The target was the hydrogenase maturation factor HypA from Halobacteria.

Target sequence: MHELSIASRLVDRALSAADEHDADDVEALAIDVGRAAHVNPDQLQFCLETAVDETIAADATIDIETVSPRARCDCGWDGEPDRLEETIAYAPDVRCPDCGKRAELVAGRECRLRSIEIPDANATEASS

Starting minibinder sequence: SRREERRRKLERLFGIYAQTKAEMAAEWRAIEARPPGSPETQRLKREFFRDYRAKERAYREFKRKIERQ

Here is the predicted structure of the unmutated complex.
Amino acid sequence: MHELSIASRLVDRALSAADEHDADDVEALAIDVGRAAHVNPDQLQFCLETAVDETIAADATIDIETVSPRARCDCGWDGEPDRLEETIAYAPDVRCPDCGKRAELVAGRECRLRSIEIPDANATEASS
Amino acid sequence: SRREERRRKLERLFGIYAQTKAEMAAEWRAIEARPPGSPETQRLKREFFRDYRAKERAYREFKRKIERQ
Repeated sequence: MHELSIASRLVDRALSAADEHDADDVEALAIDVGRAAHVNPDQLQFCLETAVDETIAADATIDIETVSPRARCDCGWDGEPDRLEETIAYAPDVRCPDCGKRAELVAGRECRLRSIEIPDANATEASS
Repeated sequence: SRREERRRKLERLFGIYAQTKAEMAAEWRAIEARPPGSPETQRLKREFFRDYRAKERAYREFKRKIERQ
């Protein structure tokens, strides 16, 4: 469980994204938390609220959404793998239910910044 | 009160960090169960201490932010 480090990294990413858009305020952070990331969403929320303090995101709304795991197989199967909670850290590879070969976990193991909301810069440049 | 709210936040932060340390202790035991002296075991140990120091720095930073509220 790495809520402190994850929160720091997500806020740094949000601030970098805001800087790329020349924003000096961040109104919202949208966060995806993978169900297989072994992260407590309530604790991550607390850490994010602390990490944004004294930044341009200090007053941002923080929205956390839990993301179901997804896997893909070379055979064409794409779906939610079975028994993921037992297999992520300590078990063999995720197996495709159609062909039995290894499938690649493509979502649900990480926490990521999905988006930020910043003030509408287009509104200030719309005249003339 | 502000002082009581700050104390509650610090207790919560400490709990989060204590859980993190418990998980790292389990990770360390798994590394110790590997062949001693192998290059991969040595790499895992170096990465573990780097990660541990980074997490300790993060904890201190969060604690300082709460203390200033």

All structures and binding changes here were predicted by a computational model, and none was measured.

## Trial 1: Gln19 and Gln69

We began by changing binder glutamine 19 to phenylalanine and glutamine 69 to methionine. Predicted affinity was far lower, so the starting design remained the baseline, our running best. Gln19, in the first helix, had made no steady contact, and Gln69, at the tail, had only grazed target Asp53. The variant could not be placed reliably on the target, which those sparse contacts did not explain.

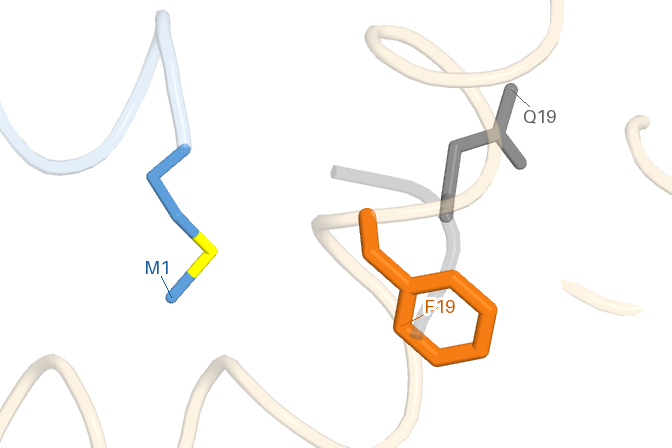
Binder glutamine 19 to phenylalanine near target Met1, with the old side chain gray, the new one orange and the target blue. In every panel, a dashed line is a polar contact in that particular model; only those that persist from model to model count as bonds in the text.

## Trial 2: Lys65

Changing lysine 65 to asparagine gave a much lower predicted affinity, and the baseline stayed. From the binder's second helix, Lys65 had rested against target Thr50 and hydrogen-bonded to the backbone of Ala51 and Asp53. With asparagine, no dependable binding arrangement emerged. The shorter side chain probably could not reach those backbone groups.

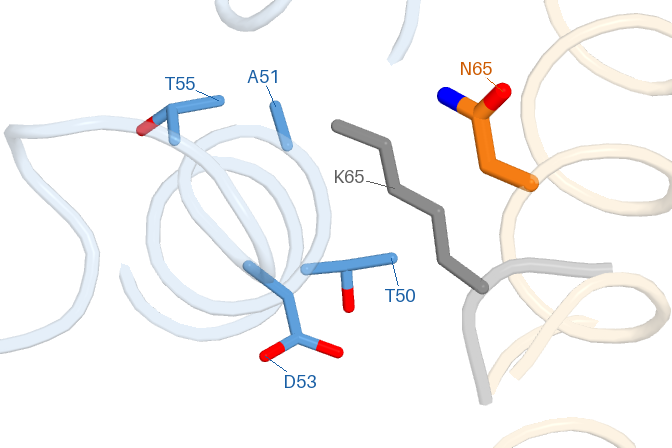
Binder lysine 65 to asparagine, with target Thr50, Ala51, Asp53 and Thr55.

## Trial 3: Leu44

Next came leucine 44 to phenylalanine. Predicted affinity was higher, and this became the baseline. Neither side chain, on the binder's second helix, touched the target consistently at this stage, so direct contacts did not account for the gain.

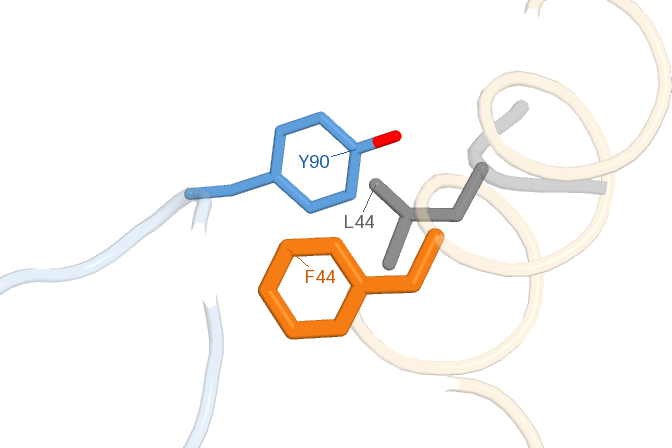
Binder leucine 44 to phenylalanine, with target Tyr90.

## Trial 4: Glu27 and Lys65

Glutamate 27 to methionine, together with lysine 65 to arginine, left predicted affinity far lower, and both were dropped. Binder Glu27, in the first helix, had only brushed target Ala89, while Lys65 had engaged target Thr50, Ala51 and Asp53. The variant's placement was uncertain. Arginine kept the positive charge, but its broad tip may have fitted those backbone groups poorly. The methionine could also have contributed.

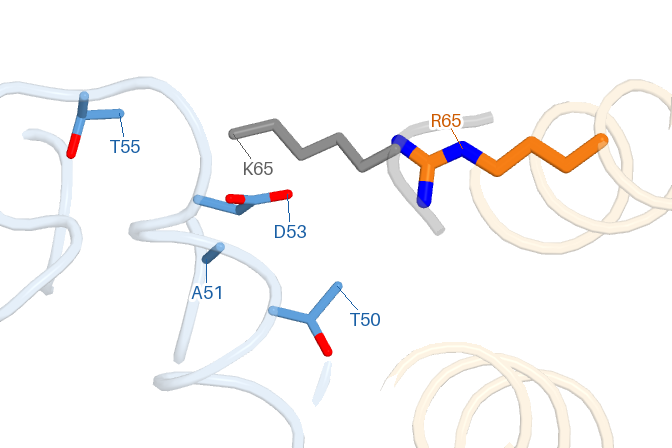
Binder lysine 65 to arginine, overlaid on the earlier design's pose, with target Thr50, Ala51, Asp53 and Thr55.

## Trial 5: Glu47 and Phe62

We then changed glutamate 47 to glutamine and phenylalanine 62 to leucine. The pair had higher predicted affinity and joined the baseline. On the binder's second helix, Gln47 now lay against target Tyr90, whereas glutamate had had no steady partner. Leu62 kept phenylalanine's contacts with target Cys47, Thr50 and Ala51 but gave up Leu4. That target leucine also gained binder Ala58 and lost binder Leu13.

A neutral amide may have suited the tyrosine ring, or the smaller leucine may have let the helix settle differently. The trial could not separate these effects.

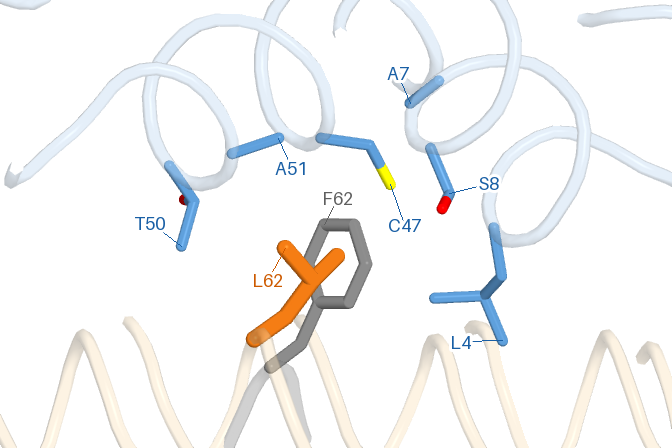
Binder phenylalanine 62 to leucine, with target residues including Leu4, Cys47, Thr50 and Ala51.

## Trial 6: Asp51 and Gln69

With aspartate 51 to leucine and glutamine 69 to glycine, predicted affinity was much lower, so neither was kept. Binder Asp51, in the second helix, had both touched and hydrogen-bonded to target Tyr90, and leucine did neither. Glycine removed the tail's faint contact with target Asp53. Binder Ile16 gained target Cys47, but that did not compensate. The lost hydrogen bond was a plausible cause, although it was not tested alone.

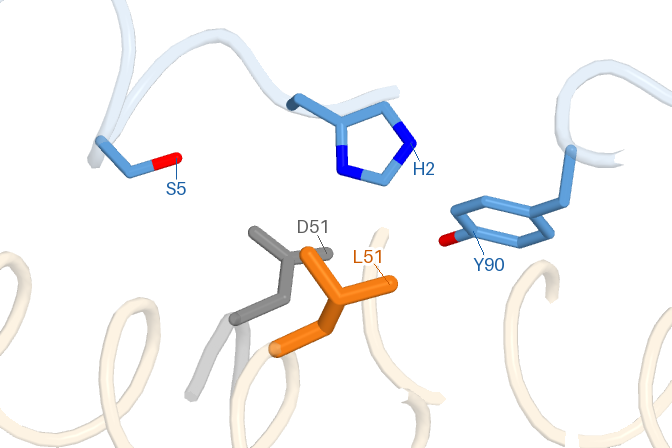
Binder aspartate 51 to leucine, with target His2, Ser5 and Tyr90.

## Trial 7: Arg12

Arginine 12 to serine lowered predicted affinity and was set aside. From the binder's first helix, Arg12 had hydrogen-bonded to target Gln43 and the backbone of Asp42 while leaning on Phe46. Serine retained only the Phe46 contact, presumably with less surface to offer the ring. Elsewhere, binder Phe44 gained packing and a backbone hydrogen bond with target Tyr90, without making up the loss.

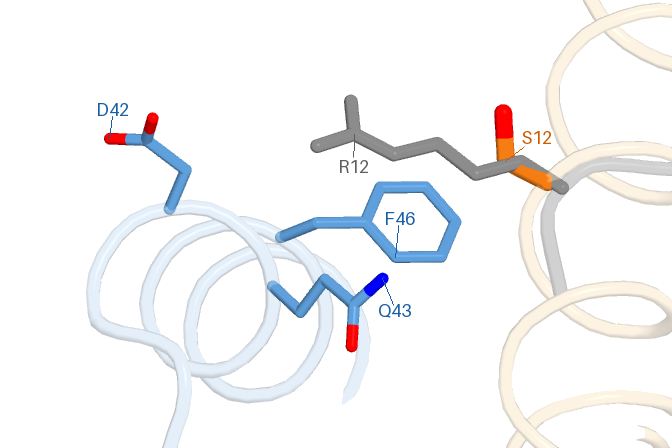
Binder arginine 12 to serine, with target Asp42, Gln43 and Phe46.

## Trial 8: Glu27

After glutamate 27 to arginine, predicted affinity was about the same, and the baseline held. In that baseline, binder Glu27 sat against target Ile88 and hydrogen-bonded to the backbone of Ala89. Arginine lost both interactions, which suggested that they contributed little overall.

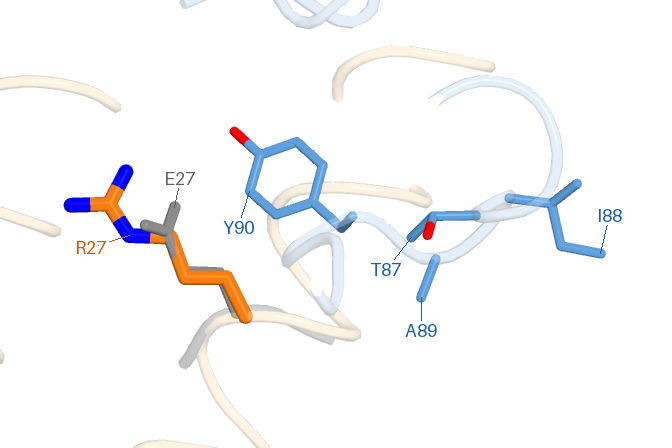
Binder glutamate 27 to arginine, with target Thr87, Ile88, Ala89 and Tyr90.

## Trial 9: Arg12 and Tyr59

This trial paired arginine 12 to isoleucine with tyrosine 59 to methionine. Predicted affinity hardly moved, and neither was adopted. Binder Ile12 lost arginine's hydrogen bonds but stayed against target Phe46. On the second helix, Met59 grazed target Leu4 as tyrosine had, and binder Arg64 gained a salt bridge to target Glu54. Isoleucine may have covered Phe46 better than serine did, though the methionine or the new bridge could have offset a loss.

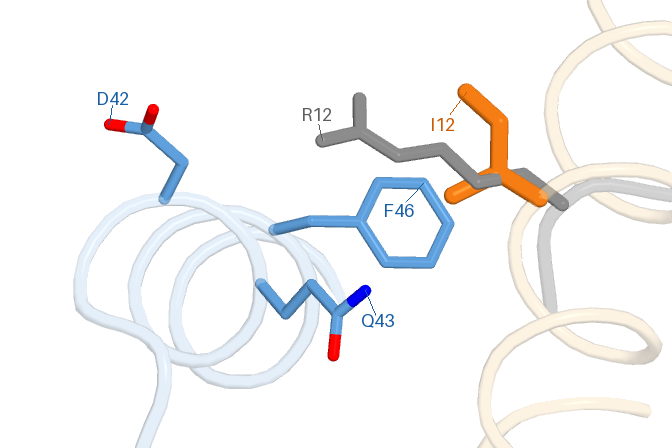
Binder arginine 12 to isoleucine, with target Asp42, Gln43 and Phe46.

## Trial 10: Ile31

Isoleucine 31 to threonine left predicted affinity essentially unchanged, so isoleucine stayed. Late in the binder's first helix, it had made a hydrophobic contact with target Ile88. The smaller, more polar threonine lost that contact, which appeared to be dispensable.

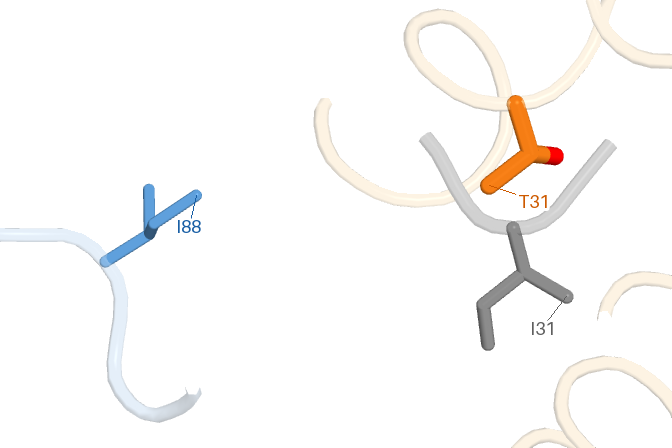
Binder isoleucine 31 to threonine, with target Ile88.

## Trial 11: Lys55

Changing lysine 55 to aspartate gave higher predicted affinity and a new baseline. Lys55, in the binder's second helix, had packed against target His2 and hydrogen-bonded to it. Aspartate preserved both interactions and added a hydrogen bond to target Ser5. Its short carboxylate probably suited the neighboring histidine and serine, both possible hydrogen-bond donors.

The surroundings shifted too. Binder Leu13, Ile16 and Met24 gained contacts with target Leu4, Cys47 and His2, respectively, while binder Thr20 lost its hydrogen bond to the backbone of target Met1.

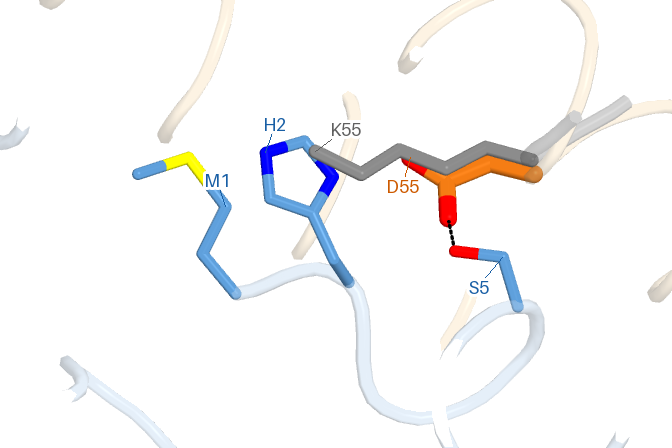
Binder lysine 55 to aspartate, with target Met1, His2 and Ser5.

## Trial 12: Arg12 and Ala54

We combined arginine 12 to glutamate with alanine 54 to serine. Predicted affinity was similar, and the baseline stood. Binder Glu12 kept the contact with target Phe46 but lost the hydrogen bond to the backbone of Asp42. On the second helix, position 54 only skimmed target Ser5 in either form.

New hydrogen bonds joined binder Thr20 to target His2 and Glu3, and binder Glu23 to target Met1. Meanwhile, binder Ile31 and Phe44 lost target Ile88, and binder Leu62 lost target Cys47. These gains and losses may have balanced.

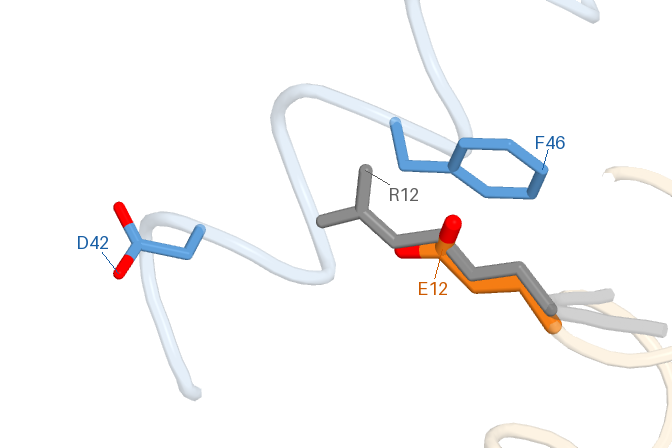
Binder arginine 12 to glutamate, with target Asp42 and Phe46.

## Trial 13: Ile16

Isoleucine 16 to leucine made no clear difference to predicted affinity and was not carried forward. From the binder's first helix, both side chains touched target Leu4 and Gln43, but leucine traded Phe46 and Cys47 for Glu3. This patch seemed to tolerate either hydrophobic shape.

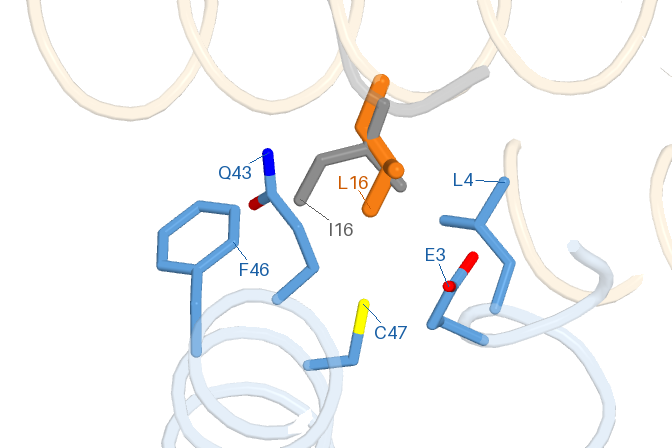
Binder isoleucine 16 to leucine, with target Glu3, Leu4, Gln43, Phe46 and Cys47.

## Trial 14: Ala58

With alanine 58 to leucine, predicted affinity was lower, so alanine remained. On the binder's second helix, Ala58 had sat against target Leu4 and Ser5, and leucine reached Ser8 as well. However, binder Leu13 lost target Leu4, binder Ile31 lost target Ile88, and binder Glu27 lost its hydrogen bond to target Ala89. The extra bulk may have wedged other parts of the interface apart.

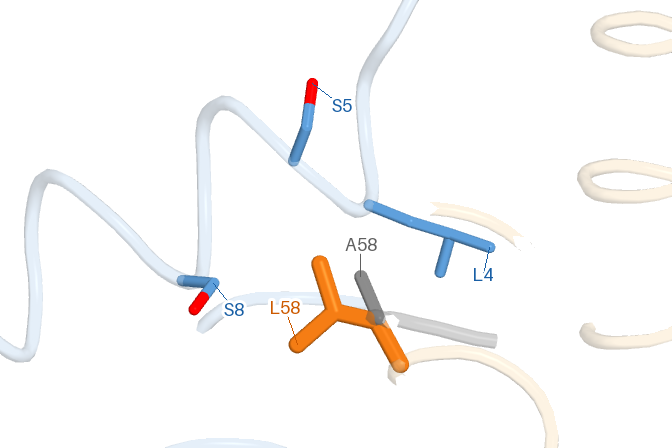
Binder alanine 58 to leucine, with target Leu4, Ser5 and Ser8.

## Trial 15: Glu61

Glutamate 61 to serine kept predicted affinity roughly level and did not enter the baseline. The binder's second helix lost a glancing contact with target Ser8. Binder Glu23 gained a hydrogen bond to the backbone of target Met1, and binder Leu62 reached target Leu4. Position 61 appeared to be peripheral.

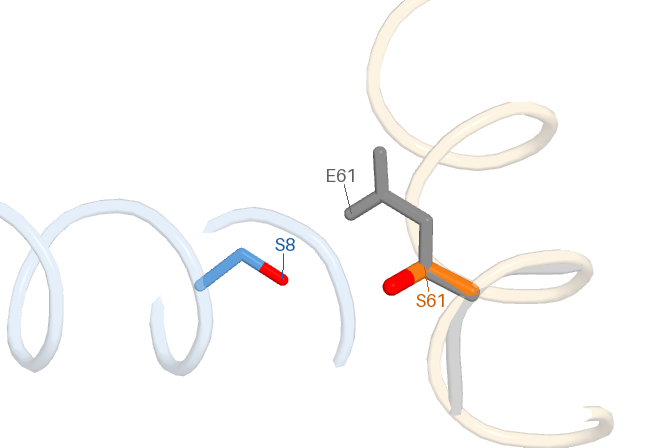
Binder glutamate 61 to serine, with target Ser8.

## Trial 16: Ala30

When we changed alanine 30 to phenylalanine, predicted affinity stayed about the same, and the baseline was retained. Both side chains touched target Ile88 from the binder's first helix. With the ring present, binder Ile31 and Phe44 lost that partner, while binder Glu27 gained target Met1. The larger residue seemed only to redistribute the packing.

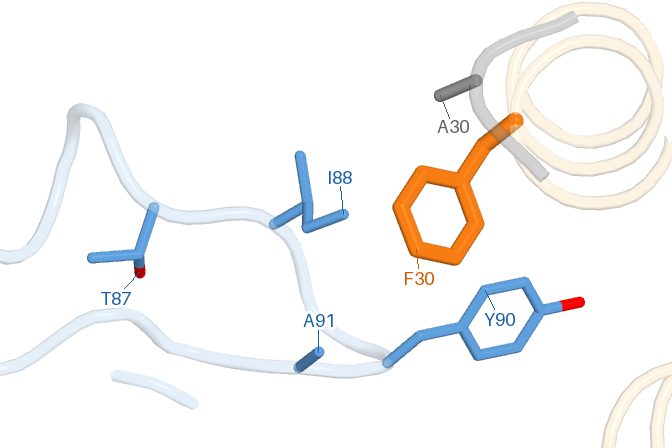
Binder alanine 30 to phenylalanine, with target Thr87, Ile88, Tyr90 and Ala91.

## What the predictions favored

The best design came from trial 11 and carried leucine 44 to phenylalanine, glutamate 47 to glutamine, lysine 55 to aspartate and phenylalanine 62 to leucine. Its predicted affinity was far higher than the starting design's, and its interface was modelled with confidence.

Final sequence: SRREERRRKLERLFGIYAQTKAEMAAEWRAIEARPPGSPETQRFKRQFFRDYRADERAYRELKRKIERQ

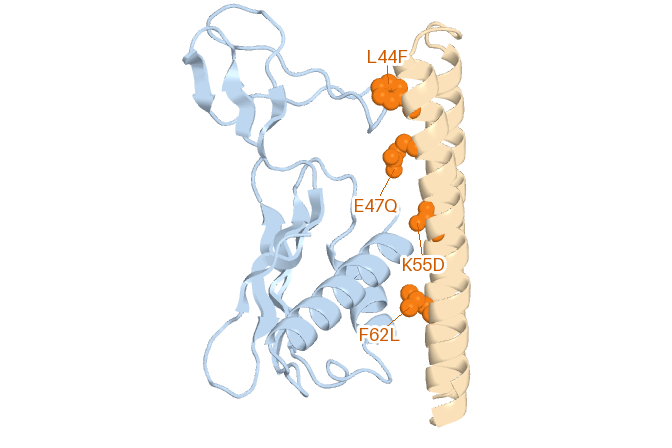
The final complex, with the target pale blue, the binder pale orange and the side chains that differ from the start as orange spheres.

Across target Leu4, Phe46, Cys47 and Thr50, the predictions favored a hydrophobic face, supplied by binder Leu13, Leu62 and either isoleucine or leucine at 16. Beside target His2 and Ser5, they preferred a short hydrogen-bond acceptor, aspartate, at binder position 55 and a small alanine at 58. Binder Lys65 provided a long donor for the target's backbone at Ala51 and Asp53.

At the target loop around Tyr90, the favored binder offered aromatic Phe44, which in the end touched target Ile88, Tyr90 and Ala91. Binder Gln47 and Asp51 added polar partners for the tyrosine, although those positions, like 62, were tested only in paired changes.

The predictions argued against shortening binder Lys65, adding bulk at 58 or reducing position 12 to serine, and less certainly against making 51 hydrophobic. Extra contacts helped little when they came at the expense of others across the interface.